User: A lysine on one helix of an SMc04008-like domain-containing protein from Erythrobacteraceae meets both the framework and CDR3 of this nanobody. How do nanobody mutations affect the interface?

Target: MDTNTDTLDQLPDDVAAAAFRRLVRHLQHRHDAQNIDLMGLSGFCRNCLADWILDAGFEGDKADARELIHGMPQNEWKATRQTPATDEQLARMKESVAKNRVE

Starting nanobody: QVQLQESGGGLVQAGGSLRLSCAASGSISSIISMGWYRQAPGKQRELVAAIDSDGDTKYANSVKGRFTISRDNAANTVYLQMNSLKPEDTAVYYCNVDARISERYEYSYWGQGTQVTVSS

Co-folded model of the target and the binder:
Amino acid sequence: MDTNTDTLDQLPDDVAAAAFRRLVRHLQHRHDAQNIDLMGLSGFCRNCLADWILDAGFEGDKADARELIHGMPQNEWKATRQTPATDEQLARMKESVAKNRVE
Amino acid sequence: QVQLQESGGGLVQAGGSLRLSCAASGSISSIISMGWYRQAPGKQRELVAAIDSDGDTKYANSVKGRFTISRDNAANTVYLQMNSLKPEDTAVYYCNVDARISERYEYSYWGQGTQVTVSS
């Protein structure tokens, strides 16, 4: 049994899976929440969630994972949902990502 | 920061050719994929062509056989050779580049766009 020494281990796997799916569906609905702003605020975005399911053993490739998390193909997301980032947003993203844990 | 500079647009008669270029510069550790999108007046932006780090390409059905995407990895530049141009190809063409911003993080950047006008 994989154990974490904090209280997160109290969360059963099926509950964690249901909550994660709710999070992903929420982010799919909130397509106005730009990946650049999520990165600036919290150091991760939808692309990070796609990478995390790959790390956990998802059997698709990167494009499959990104499509699952975004709720549409990546090229469609870029074409229809992503707005150009401002210099300020890019600077905030760079600063925020620098605060993330190293591996 | 990453900057994208498109060039090569302009006015051309139907049946003619144009070659678009997009050069990426700035603090780039690596480029993962590059592509071209276009937006005609009153329409949504759409994928035209994309090329990944392995050289695999993807094209919109409307441009297959007429357009060719290529990349020069040493120059961080993507090209779009547009042959047999039609009035329906008239649009602003945008470069899009997925680039690595740190060891584990990526971001997708847009260019400013270049106008292509195909007269009948």
């Amino acid at each position: 049994m994989d154990t974490n020494t904090d209280t997160l281990d109290q969360l059963p796997d099926d509950v964690a899976a249901a909550a994660f799916r709710r999070l992903v569906r929420h982010l799919q609905h909130r397509h106005d929440a730009q990946n650049i702003d999520l990165m600036g605020l919290s150091g991760f975005c939808r692309n990070c969630l796609a990478d995390w399911i790959l790390d956990a053993g998802f059997e698709g490739d990167k494009a499959d994972a990104r499509e699952l998390i975004h709720g549409m193909p990546q090229n469609e997301w870029k074409a229809t949902r992503q707005t150009p980032a401002t210099d300020e947003q890019l600077a905030r993203m760079k600063e925020s990502v620098a605060k993330n844990r190293v591996e | 920061q990453v900057q994208l500079q498109e060039s090569g647009g302009g006015l051309v008669q139907a049946g003619g050719s144009l070659r678009l270029s997009c050069a990426a510069s700035g603090s780039i550790s690596s480029i993962i994929s590059m592509g071209w999108y276009r937006q005609a007046p009153g329409k949504q932006r759409e994928l035209v062509a994309a090329i990944d780090s392995d050289g695999d390409t993807k094209y919109a059905n409307s441009v297959k056989g007429r357009f060719t995407i290529s990349r020069d990895n040493a120059a961080n530049t993507v090209y779009l050779q547009m042959n047999s141009l039609k009035p329906e190809d008239t649009a602003v063409y945008y470069c899009n580049v997925d680039a690595r911003i740190s060891e584990r993080y990526e971001y997708s950047y847009w260019g400013q766009g270049t106008q292509v006008t195909v007269s009948s």

Expert: That lysine is target K78. All structures and binding effects here are computed rather than measured, so they may be mistaken. Numbering is sequential along each chain, not by an antibody scheme.

User: What does R104Q/S108V do?

Expert: In CDR3, R104 forms salt bridges with target D55 and E103, and S108 has a backbone hydrogen bond with target Q82. The pair is predicted to impair binding severely. The variant cannot be placed reliably, leaving the cause open.

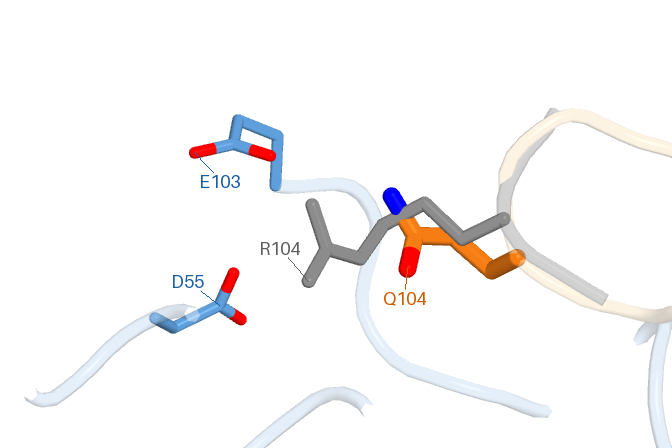
R104Q overlaid on the earlier pose near target D55 and E103, with the old side chain gray, the new orange and target residues blue. Dashes in these pictures mark polar contacts in a single prediction; only those that persist from model to model count as bonds in the text.

User: And S108V alone?

Expert: Replacing just this partner of target Q82 is also predicted to impair binding severely. No dependable pose emerges; perhaps branched valine distorts the loop.

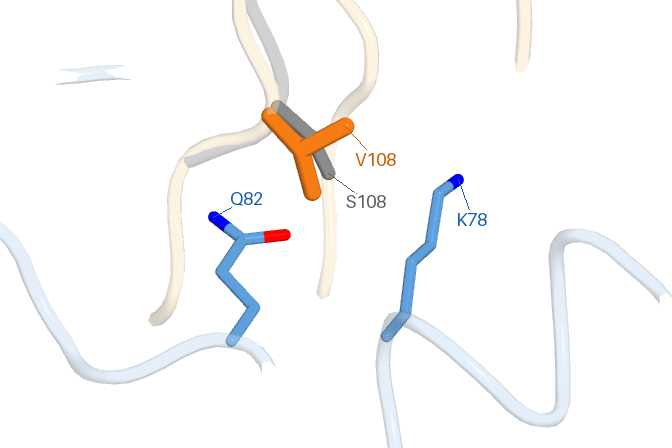
S108V overlaid on the earlier pose beside target K78 and Q82.

User: What about Y105V/Y107S?

Expert: These CDR3 tyrosines cover target residues including M39, C48, L90 and M93, and hydrogen-bond to N100 and Q82. The variant is predicted to impair binding. Its placement is uncertain, though losing two rings plausibly costs packing.

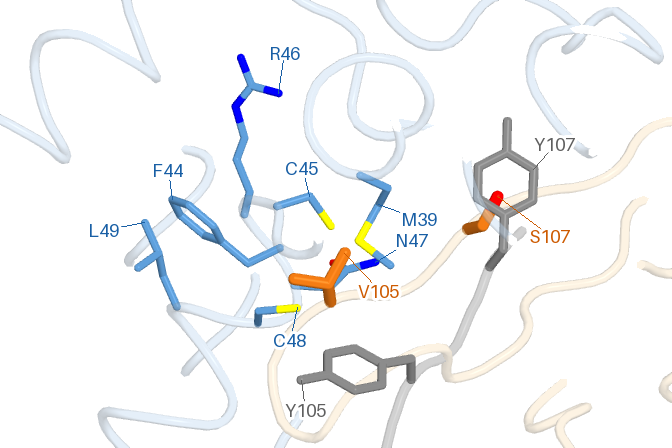
Y105V/Y107S overlaid on the earlier pose near target M39 and C48.

User: S33D/I101V?

Expert: S33 in CDR1 has no lasting contact, while I101 in CDR3 rests against target M93. Predicted binding is essentially unchanged, so neither is kept. D33 stays unengaged and valine still reaches M93, which may explain the tolerance.

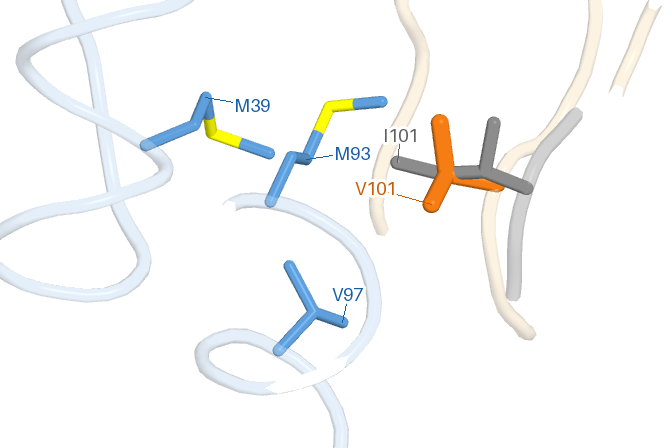
I101V with target M39, M93 and V97.

User: How does R104L/E106G fare?

Expert: R104 pairs with target D55 and E103, and nearby E106 with target K62 and R66. Replacing both is predicted to impair binding. L104 makes a backbone hydrogen bond with target W52, and glycine only grazes the surface. Binder R100 gains a salt bridge to target D51, apparently too little compensation.

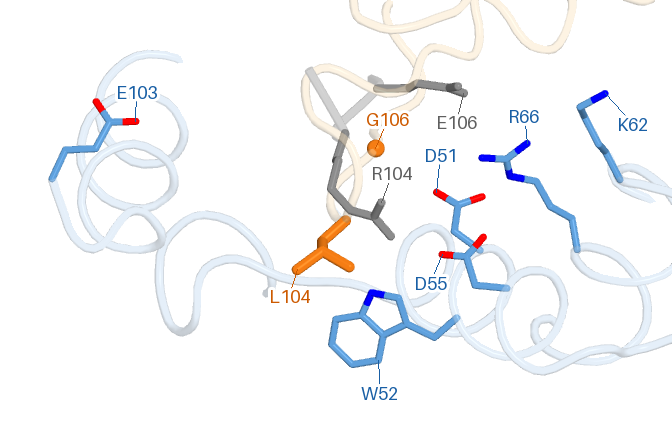
R104L/E106G with target W52, D55, K62 and R66.

User: And K58E/R104Q?

Expert: K58 in CDR2 brushes target N75, and R104 holds its two salt bridges. This variant is predicted to improve binding and becomes the working design. E58 still only brushes N75, while Q104 lies against target C48 and makes a backbone hydrogen bond with N47. The nanobody shifts, and framework Y37 gains a hydrogen bond to target K78. The new seating may be the benefit, but neither mutation can be credited alone.

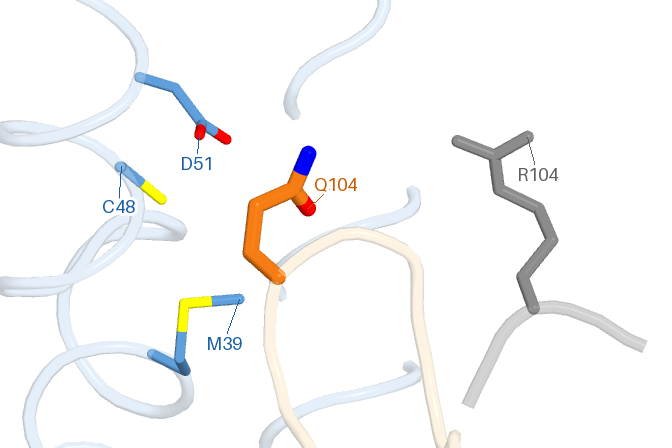
R104Q near target M39, C48 and D51, with the old binder overlaid on the new pose.

User: What happens with I101F/Y105D?

Expert: I101 touches target M93, and Y105 now lies against target N35, I36, L90 and M93. Together the mutations are predicted to impair binding. The pose moves, with F101 against target M93, K94 and V97, and D105 against M39 and V97. Carboxylate suits those nonpolar neighbors poorly, and like charges approach elsewhere; either could contribute.

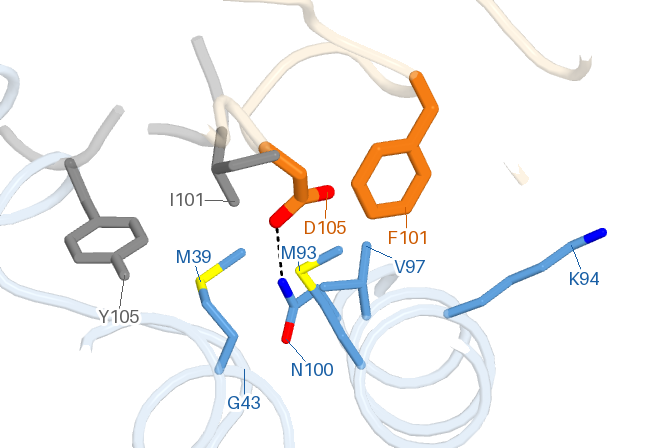
I101F/Y105D near target M39, M93 and V97, with the old binder overlaid on the new pose.

User: D98F?

Expert: D98 in CDR3 packs against target K78 and forms a salt bridge with it. Phenylalanine is predicted to impair binding greatly. There is no trustworthy pose, but a bulky ring probably cannot replace the lysine's charge partner.

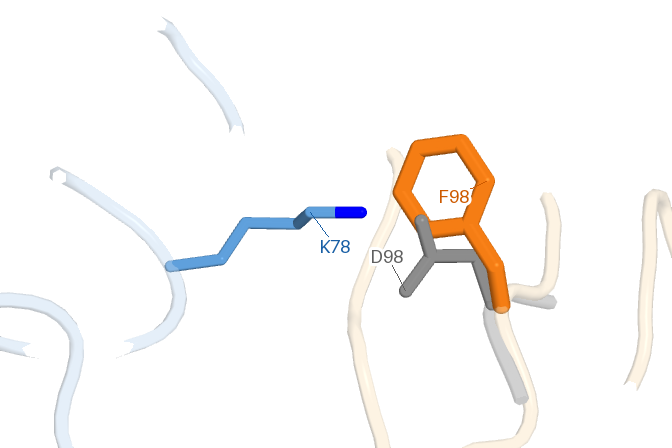
D98F beside target K78.

User: What about Y107L?

Expert: Y107 rests on target A85 and hydrogen-bonds to its backbone. Leucine is predicted to improve binding and joins the working design. It keeps the A85 packing, while binder E103 gains a backbone hydrogen bond with target K62. The smaller side chain may let the loop settle.

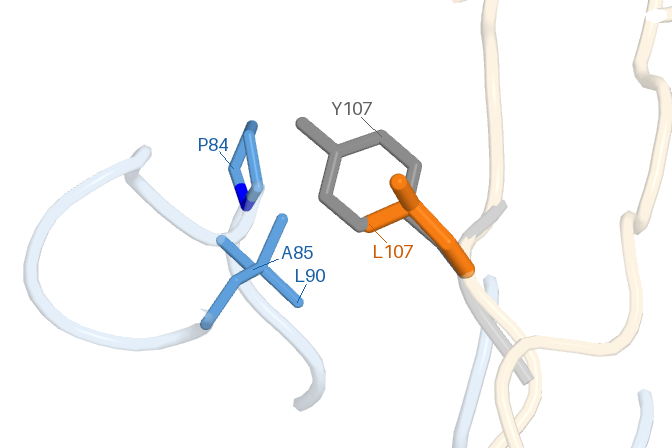
Y107L with target P84, A85 and L90.

User: And Y105T?

Expert: Y105 contacts target N35, I36 and M93. Threonine here is predicted to impair binding sharply. It merely skims target M93 and V97, and the pose shifts, breaking binder Y37's hydrogen bond to K78. Threonine seems too small to fill the ring's place.

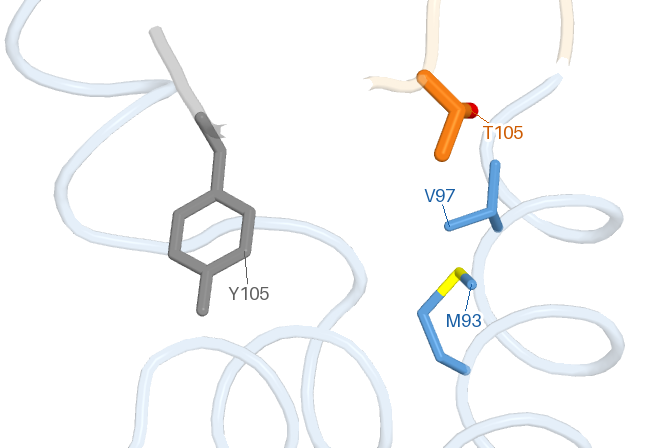
Y105T near target M93 and V97, with the old binder overlaid on the new pose.

User: Q104L?

Expert: Q104 touches target C48 and hydrogen-bonds with D51, alongside its backbone bond with N47. The mutation is predicted to impair binding. Leucine packs against target M39, C48 and V97 but loses both bonds, suggesting that polar contacts matter more here than extra hydrophobic surface.

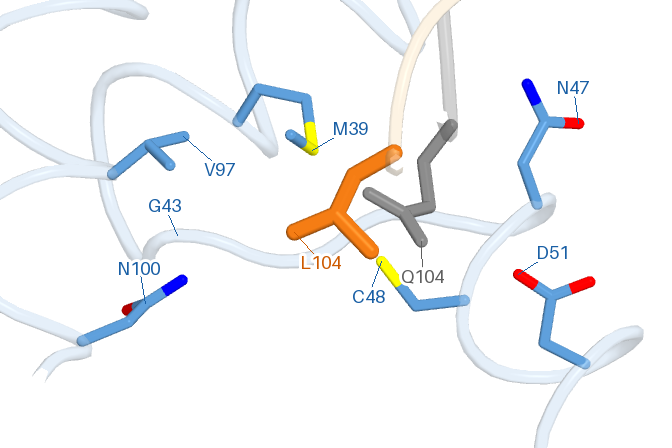
Q104L with target M39, N47, C48, D51 and V97.

User: How about I101S/Y105S?

Expert: Both residues meet target M93, and Y105 also meets N35 and I36. Two serines are predicted to impair binding heavily. The nanobody repositions, with S101 disengaged and S105 against target M39. Lost nonpolar bulk is a likely cause.

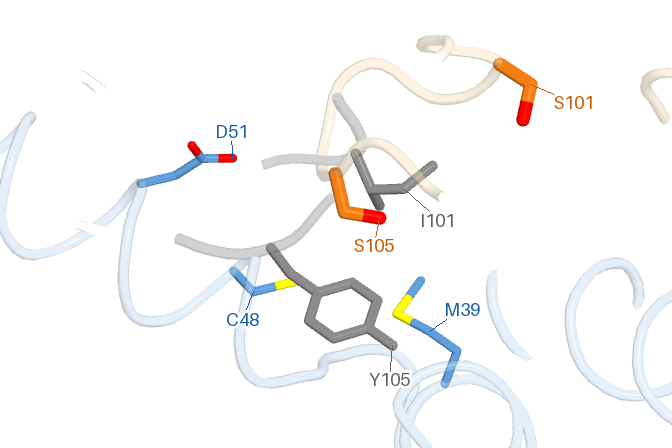
I101S/Y105S near target M39, C48 and D51, with the old binder overlaid on the new pose.

User: What does S102T/L107R do?

Expert: S102 in CDR3 has no consistent partner, and L107 rests on target A85. Predicted to improve binding, this pair enters the working design. T102 lightly touches target M39 and M93. R107 hydrogen-bonds to the target's A85 backbone, packs against L90 and forms a salt bridge with D87. Arginine's long stem and charged tip appear to suit this mixed surface, though its effect is not isolated.

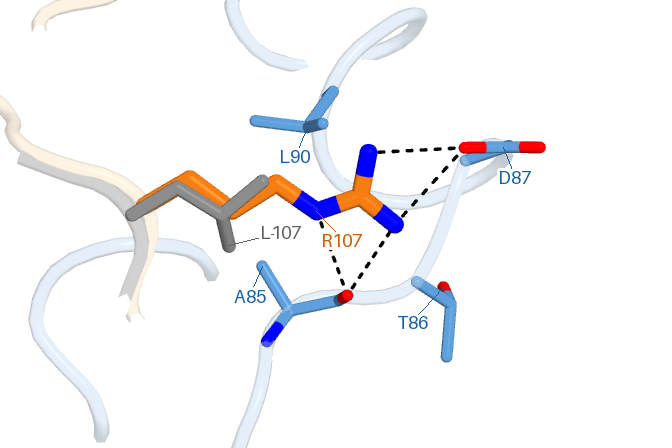
L107R with target A85, D87 and L90.

User: Y105D/S108N?

Expert: Y105 now spans target N35, I36, A85, L90 and M93, while S108 grazes target K78, Q82 and P84. The combination is predicted to impair binding severely. Without a reliable pose, contacts cannot say which mutation is responsible.

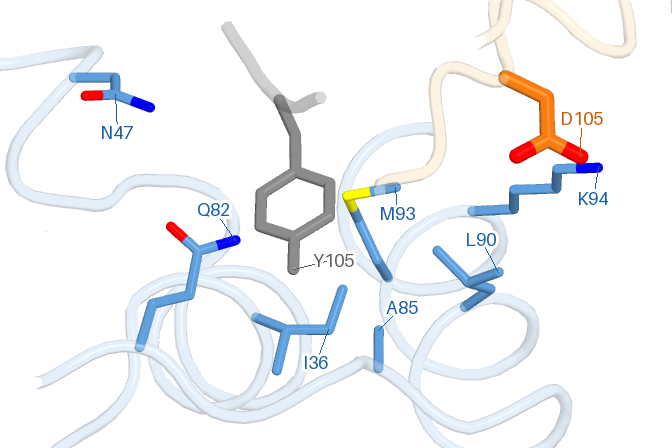
Y105D overlaid on the earlier pose near target I36, A85, L90 and M93.

User: And D98M/Y105G?

Expert: D98 pairs with target K78, and Y105 covers the patch around target I36 and M93. These mutations are predicted to impair binding greatly. No convincing pose results, plausibly because a salt bridge and a packing ring vanish together.

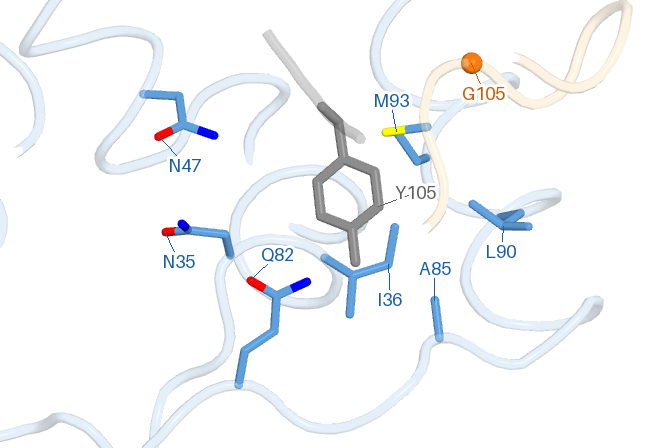
Y105G overlaid on the earlier pose near target N35, I36, L90 and M93.

User: What about Y105R?

Expert: The tyrosine occupies that same largely nonpolar patch. Arginine is predicted to impair binding drastically. Its placement is unresolved, but a flexible, charged chain is probably a poor substitute for the ring.

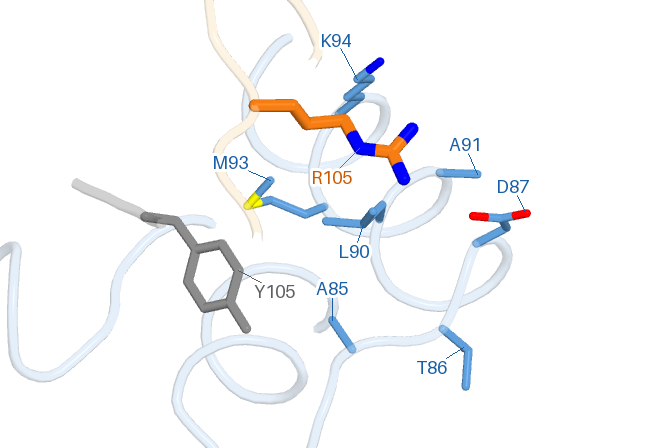
Y105R overlaid on the earlier pose near target A85, D87, L90 and M93.

User: Which design comes out best?

Expert: The working design carrying K58E/S102T/R104Q/Y107R is predicted to bind far better than the start, with a confidently modelled interface.

Its sequence: QVQLQESGGGLVQAGGSLRLSCAASGSISSIISMGWYRQAPGKQRELVAAIDSDGDTEYANSVKGRFTISRDNAANTVYLQMNSLKPEDTAVYYCNVDARITEQYERSYWGQGTQVTVSS

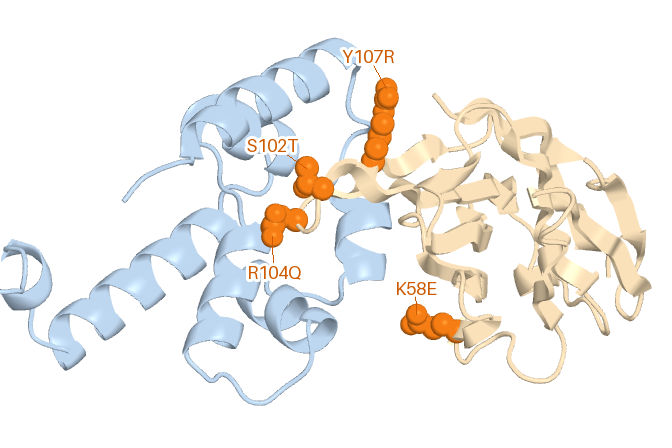
The final complex, with the target pale blue, the binder pale orange and side chains that differ from the start as orange spheres.

User: What does this target want from a binder?

Expert: The predictions favor surrounding target K78 with an acid at binder position 98, hydrogen bonds from Y37 and N96, and packing from W110. They favor tyrosine at 105 against target I36, L90 and M93, with an aliphatic residue at 101 alongside. Around that core, the preferred design offers glutamine at 104 to target D51, glutamate at 106 to target R66, and arginine at 107 to target D87.

They disfavor small or charged replacements at 105, hydrophobic residues at 98, leucine at 104 and valine at 108.